The starting design was a 66-residue minibinder, three helices with an acidic loop between the first and second, set against an IrrE N-terminal-like domain-containing protein from Bifidobacterium. All structures and outcomes described here were predicted computationally, and none was measured.

Target sequence: MLIDRRITYTRKRCALVHELVHWRHGDDTSNGCNGGKLEQRCRRETAILLIDPAEYALAERMYDSNPYQIAAELNVTVQVIEDYKNWLHDSVAA

Starting binder sequence: RSYKRLKKIIKRFVKDDDDDDGDDDDDDDDDDERLFRRLLGLLGRIFDDDEIKEIKSVFKEVLRES

A model of the two together, with the target as the first chain:
């Protein structure tokens, strides 16, 4: 397991945006227990905020859709990349 | 929207970035404020202007407390 300062910073930025999205939705009840659907929406919005579509498209071509390399290029976590890819597939393939 | 929750979120961001490792001038202040300003720009895609103003105001307050 490699621990890199960039990875820690990247996780911090992603967490910040994720918490801000929760704050935006009014999750101050600390219920958080409305569970998977609210959290899924939050993850999707977080990914949309963190990822520029033009940069993602370029990075995807550069790294043959390798999510780990794309995540490093865009300074986000792999989880954010996976959430973004799921959003794209849902939006296009509907 | 909870002001206390927003302030806590911002404090965690600022505090964690504020670890001094001896690189004081170029890395600390520039990285925190620059990244936060970039984050504010990205938030504008989804957040309303009022939400952005509130986030910015809390960020400035947290910096003063630090």
């Amino acid at each position: 397991m490699l621990i890199d300062r960039r990875i820690t910073y990247t996780r911090k930025r992603c967490a910040l945006v994720h918490e801000l999205v929760h704050w935006r939705h009014g999750d101050d009840t600390s219920n958080g227990c409305n569970g998977g659907k609210l959290e899924q929406r939050c993850r999707r919005e977080t990914a949309i905020l963190l990822i520029d579509p033009a940069e993602y498209a370029l990075a995807e071509r550069m790294y043959d859709s390798n999510p780990y390399q794309i995540a490093a290029e865009l300074n986000v976590t792999v989880q954010v990349i996976e959430d973004y890819k799921n959003w794209l597939h849902d939006s296009v393939a509907a | 929207r909870s002001y206390k929750r927003l302030k806590k979120i911002i404090k965690r961001f600022v505090k964690d970035d504020d670890d001094d490792d001896g690189d004081d001038d170029d890395d600390d202040d520039d990285d925190d404020e620059r990244l936060f300003r970039r984050l504010l720009g990205l938030l504008g895609r989804i957040f309303d202007d009022d939400e952005i103003k509130e986030i910015k105001s809390v960020f400035k307050e947290v910096l003063r407390e630090s």

The binder's first helix lay along target K12, L16, E19, L20 and W23, and its second ran from target Y9 to L49. Binder F47 rested among target L20, V21, W23, R24 and L49, while the third helix covered target W23 and formed a salt bridge from E51 to target R24. Each trial edited the best binder so far, called the reference, and was compared with it.

Trial 1 changed D to L at position 32, L to V at 39, L to T at 42 and I to V at 46. Predicted affinity rose, and this became the reference. In the second helix, V39 kept target L16 and V17 and added R13, while T42 settled against target L49 and L50, where leucine had only grazed L49. V46 retained only target L49, and L32 had no steady partner. Smaller side chains may have seated the helix better, though no edit was isolated.

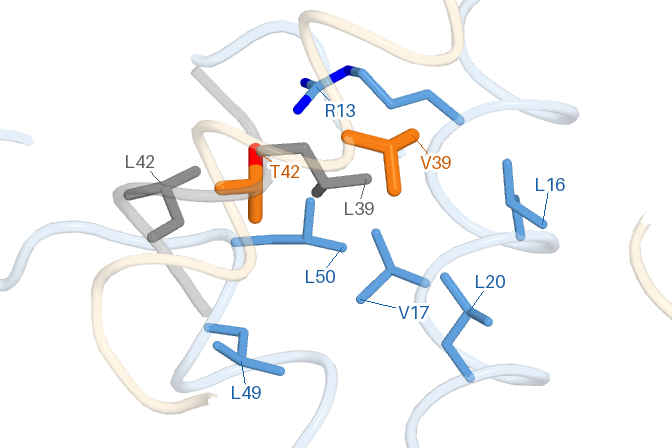
L to V at 39 and L to T at 42 near target R13, L16, V17, L20, L49 and L50, with old side chains gray, new ones orange and target residues blue. These views use one predicted model apiece and draw its polar contacts as dashes; a bond that most other predictions lack is treated as absent in the text.

Trial 2 changed R to K at position 1, I to K at 9, R to M at 34 and F to I at 47. The variant ranked far lower, and could not be placed reliably on the target. I9 had lain against target E19, and F47 against target L20, V21 and R24. Losing nonpolar cover at either site may have contributed.

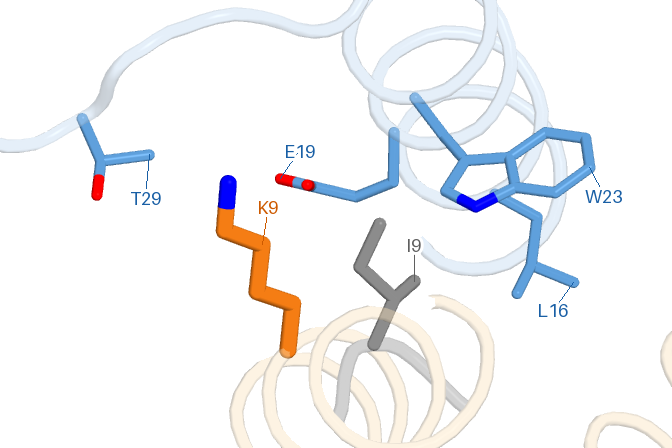
I to K at 9, with target L16, E19, W23 and T29.

Trial 3 changed R to H at position 12, T to K at 42 and F to L at 47. Predicted affinity fell sharply, and the binding geometry became uncertain. Histidine, shorter and mostly neutral, was a poor substitute for R12 in its salt bridge to target E19, and lysine brought a charge where T42 had met target L49 and L50. Either could account for the fall.

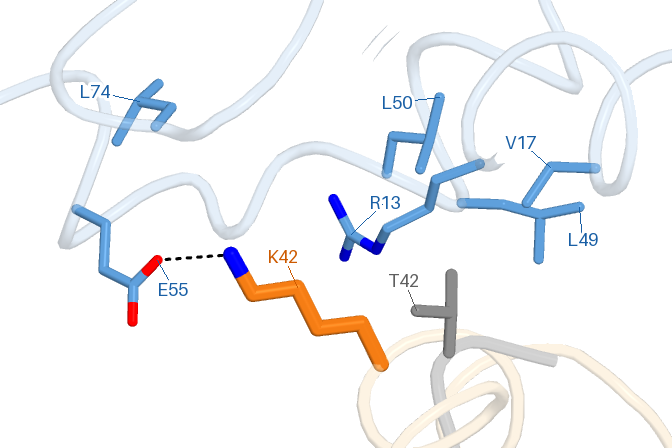
T to K at 42, with target R13, V17, L49, L50, E55 and L74.

Trial 4 changed R to Q at position 34, F to N at 36, R to P at 45 and F to E at 47. The set was expected to hurt greatly, and gave no dependable complex. Proline probably strained the second helix while removing the hydrogen bond from R45 to the backbone of target L49. Glutamate also put a charge beside target L20 and V21.

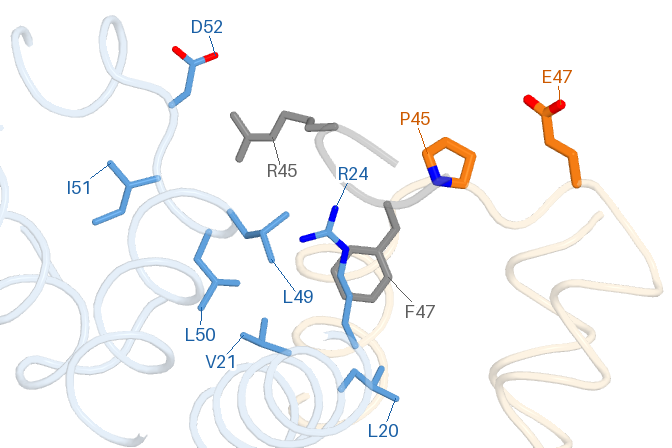
F to E at 47 and R to P at 45, laid onto the reference pose, with target L20, V21, R24, L49, L50, I51 and D52.

Trial 5 changed F to I at position 13, V to L at 46 and F to L at 47. Predicted affinity was essentially unchanged, so the reference stayed. I13 preserved the contacts with target K12, A15 and L16 and added E19. L46 gained a backbone hydrogen bond to target R24, whereas L47 lost target L20 and V21. Because leucine at 47 was tolerated here, it was unlikely to explain trial 3 by itself.

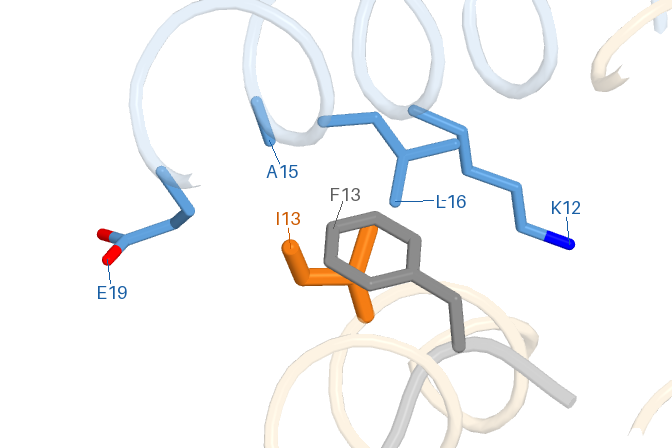
F to I at 13, with target K12, A15, L16 and E19.

Trial 6 changed R to S at position 1, K to R at 8 and E to M at 54. The variant ranked higher and replaced the reference. Positions 1 and 8 had no steady target contact before or after. Position 54, in the third helix, remained against target W23, where a flexible, nonpolar methionine plausibly suited the indole ring better than glutamate. No new contact accounted for the gain.

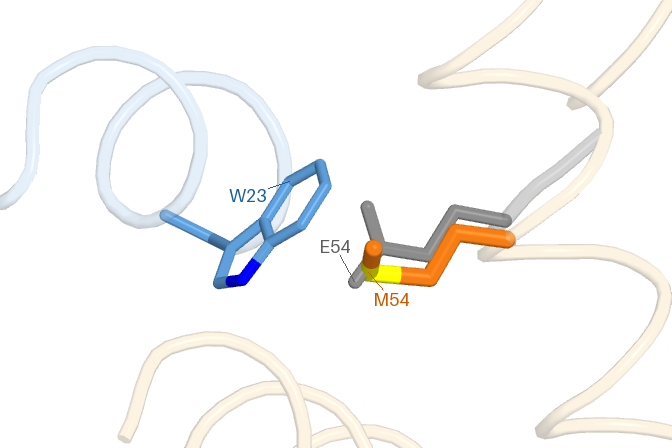
E to M at 54, with target W23.

Trial 7 changed L to K at position 6, F to L at 13, D to A at 20 and E to D at 51. Predicted affinity decreased greatly, leaving the binder without a credible placement. L6 had covered target W23, F13 had met target A15, L16 and E19, and E51 had paired with target R24. A charge replacing the leucine beside the tryptophan was one plausible cause among several.

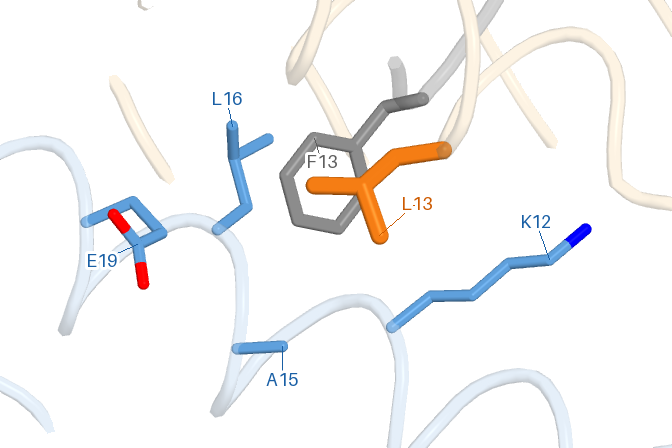
F to L at 13, with target K12, A15, L16 and E19.

Trial 8 changed D to F at position 31, D to S at 48 and E to A at 51. It ranked about level, and was not kept. F31 lay against target Y9, which aspartate had only brushed, and position 48 stayed out of contact. A51 kept target W23 but gave up the salt bridge to R24. Either both changes mattered little or they offset each other.

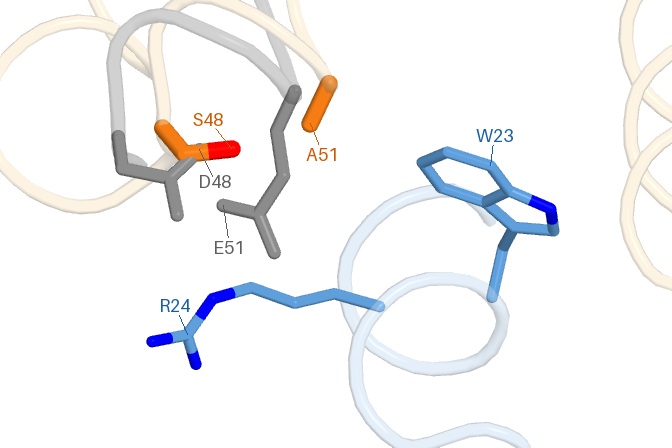
E to A at 51 and D to S at 48, with target W23 and R24.

Trial 9 changed F to R at position 13, R to L at 38, F to Y at 47 and E to M at 51. Predicted affinity was far lower, with no trustworthy arrangement of the chains. Arginine at 13 put a charge where a ring had covered target A15 and L16, and tyrosine added a hydroxyl near target L20 and V21. Any relief from removing R38, close to the like-charged target R13, was apparently outweighed.

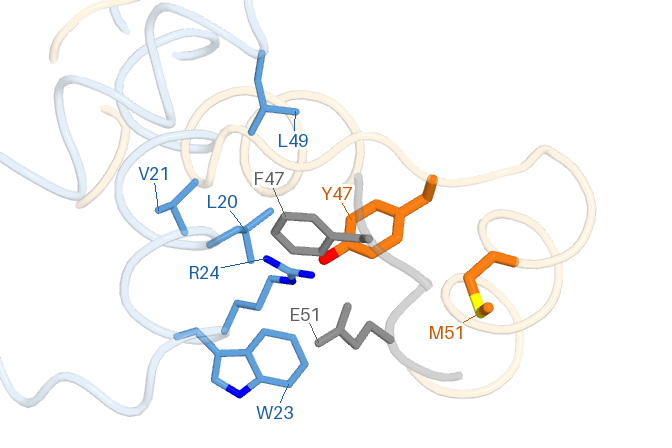
F to Y at 47 and E to M at 51, laid onto the reference pose, with target L20, V21, W23, R24 and L49.

Trial 10 changed D to N at position 17, R to F at 34, L to V at 35 and L to Q at 43. Predicted affinity fell, and the binder shifted. Neutral N17 lost the salt bridge to target K12, and polar Q43 no longer touched target L20. V35 met target L16 instead of Y9, K12 and R13, while position 34 moved from target Y9 to R13. Weaker anchoring of the second helix may have allowed the shift.

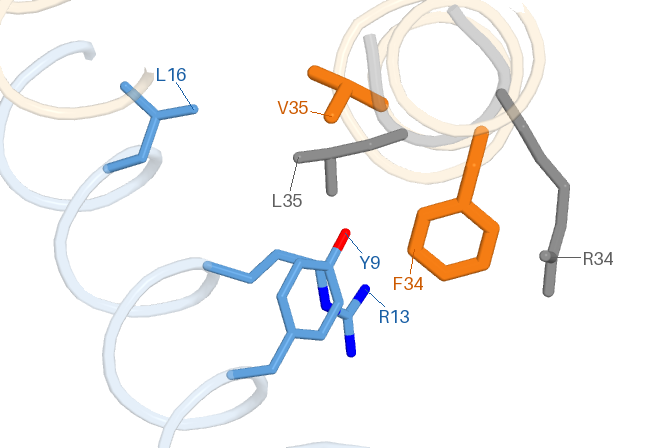
L to V at 35 and R to F at 34, the old binder laid onto the new pose, with target Y9, R13 and L16.

Trial 11 changed G to V at position 22, D to R at 28, D to F at 31 and L to I at 35. Predicted affinity increased, and all four edits were carried forward. F31 spread across target R5, T8 and Y9, and I35 kept target Y9, K12 and R13. V22 only grazed target R5, and R28 had no steady partner. Salt bridges formed from binder D16 to target R11 and from binder D27 to target R5, although binder D17 lost its bridge to target K12. Since F31 had brought no net gain in trial 8, any benefit probably depended on the accompanying edits.

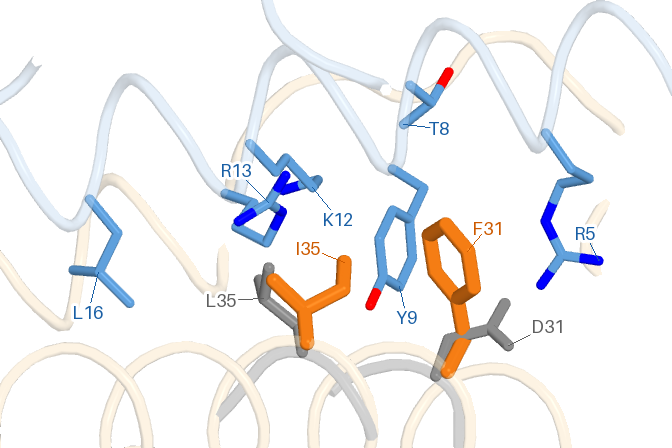
L to I at 35 and D to F at 31, with target R5, T8, Y9, K12, R13 and L16.

Trial 12 changed D to E at position 17, D to I at 21, R to W at 45 and V to D at 46. The variant ranked much lower and adopted a different pose. W45 had no lasting contact in place of the hydrogen bond to target L49, and D46 left target L49 and R24 for a backbone hydrogen bond to K12. The two loop positions had been only marginally involved, so an acid facing the target leucine and the loss of R45 were the likelier causes.

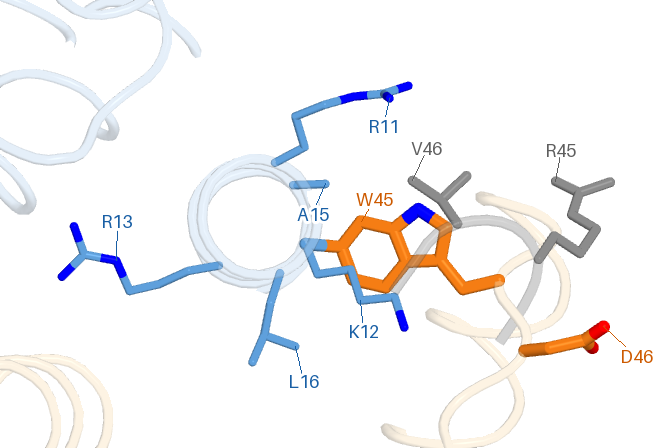
R to W at 45 and V to D at 46, the old binder laid onto the new pose, with target R11, K12, R13, A15 and L16.

Trial 13 changed R to P at position 12, F to L at 31, L to I at 32 and R to M at 38. These edits were expected to hurt, and were dropped. P12 lost the salt bridge to target E19, L31 reached only target Y9, I32 lost target K12, and M38 gave up a hydrogen bond to target Y9. The bridges from binder D16 and D27 to target R11 and R5 also disappeared, so the cost may have been shared.

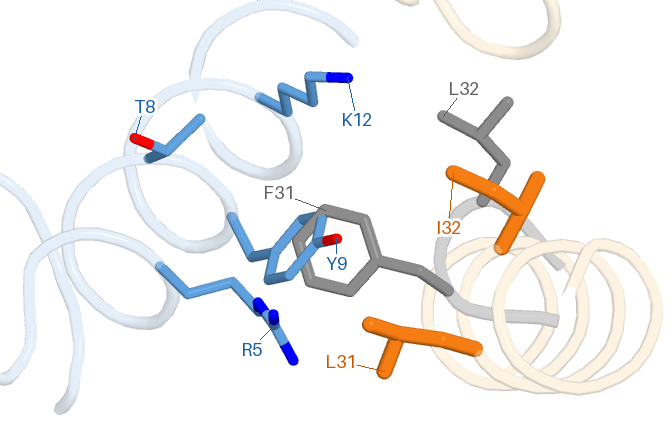
F to L at 31 and L to I at 32, with target R5, T8, Y9 and K12.

Trial 14 changed R to H at position 8, L to A at 32, F to A at 47 and E to D at 51. Predicted affinity held about steady, and the reference stood. H8 made no lasting contact, A32 lost target K12, A47 lost target L20 and W23, and D51 no longer bridged to target R24. The contacts did not explain this tolerance, but it suggested that neither F47 nor the E51 salt bridge was essential in this reference.

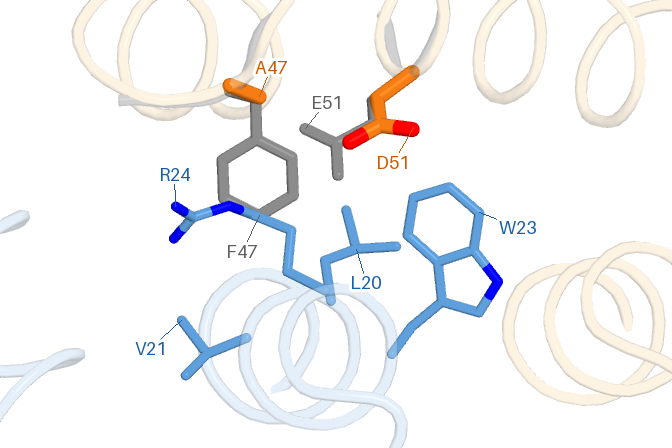
F to A at 47 and E to D at 51, with target L20, V21, W23 and R24.

Trial 15 changed L to R at position 6, R to Y at 38, R to S at 45 and I to L at 55. Predicted affinity fell steeply, and no reliable complex emerged. L6 and I55 had both touched target W23, while R38 and R45 had hydrogen-bonded to target Y9 and L49. The result echoed earlier trials that put a charge at 6 or replaced R45, without separating the causes.

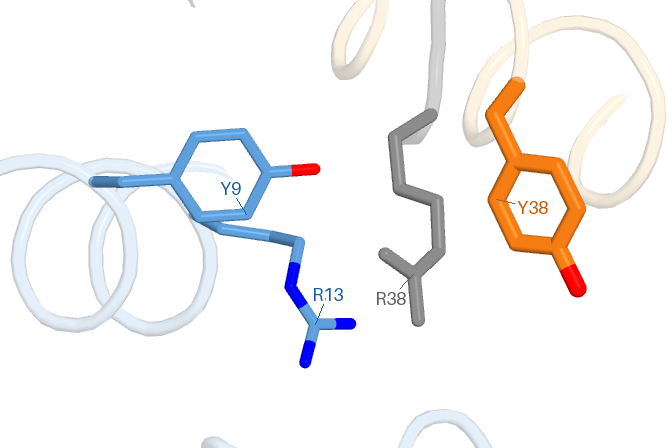
R to Y at 38, laid onto the reference pose, with target Y9 and R13.

Trial 16 changed D to G at position 16, D to V at 20, F to Y at 31 and R to D at 38. It ranked about the same, and was not adopted. G16 lost the salt bridges to target R11 and K12, and V20 made no steady contact. Y31 stayed against target Y9 and hydrogen-bonded to the target backbone at R5 and Y9. D38 kept a hydrogen bond to target Y9 and removed the like charge beside target R13, so gains and losses may have balanced.

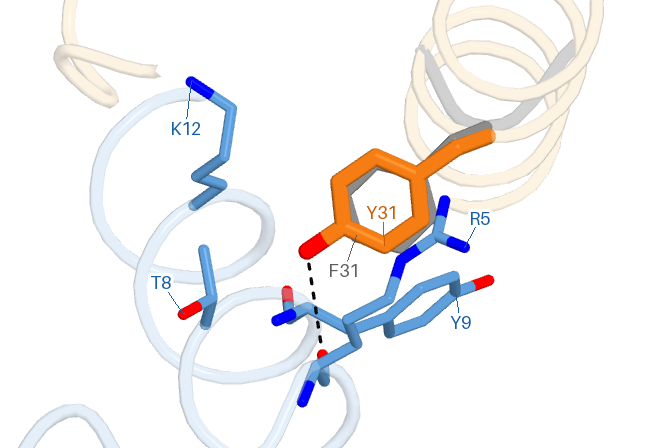
F to Y at 31, with target R5, T8, Y9 and K12.

The best design overall came from trial 11 and also carried the edits of trials 1 and 6. Its predicted affinity was far higher than that of the start, and its interface was modelled with confidence.

Final binder sequence: SSYKRLKRIIKRFVKDDDDDDVDDDDDRDDFLERIFRRVLGTLGRVFDDDEIKMIKSVFKEVLRES

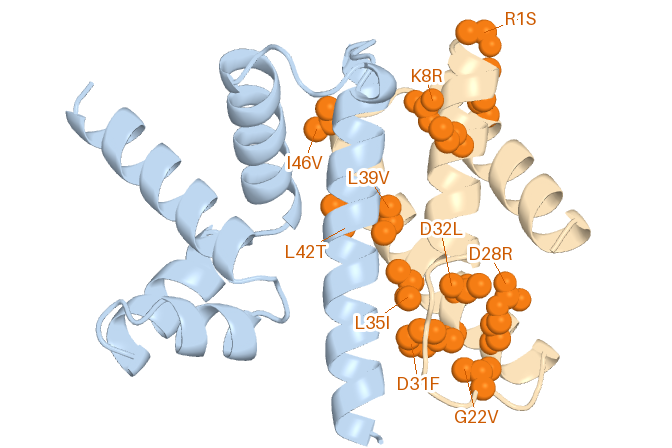
The whole final complex, with the target pale blue, the binder pale orange and side chains that differ from the start as orange spheres.

Taken together, the predictions favored a largely nonpolar binder face with polar contacts at its edges, although edits always came in groups and single-position preferences remained inferences. Target W23 and L20 were best matched by L6, M54 and I55, and target L16 by phenylalanine or isoleucine at 13. Along the second helix, the favored pattern was an aromatic ring at 31 over target Y9, isoleucine or leucine at 35, and compact V39, T42 and V46 against target L16, V17, L49 and L50.

The predictions also favored keeping binder R12 opposite target E19 and binder R45 at the backbone of target L49, since every variant replacing either ranked lower. Binder acids at 16 and 27 complemented target R11, K12 and R5, though D16 could be lost alongside other edits. Positions 47 and 51 tolerated smaller side chains in some combinations, and position 38 accepted either charge. The changes to avoid, on this evidence, were charges at the nonpolar contact positions 6, 9, 13, 42, 46 and 47, and proline within the contacting helices.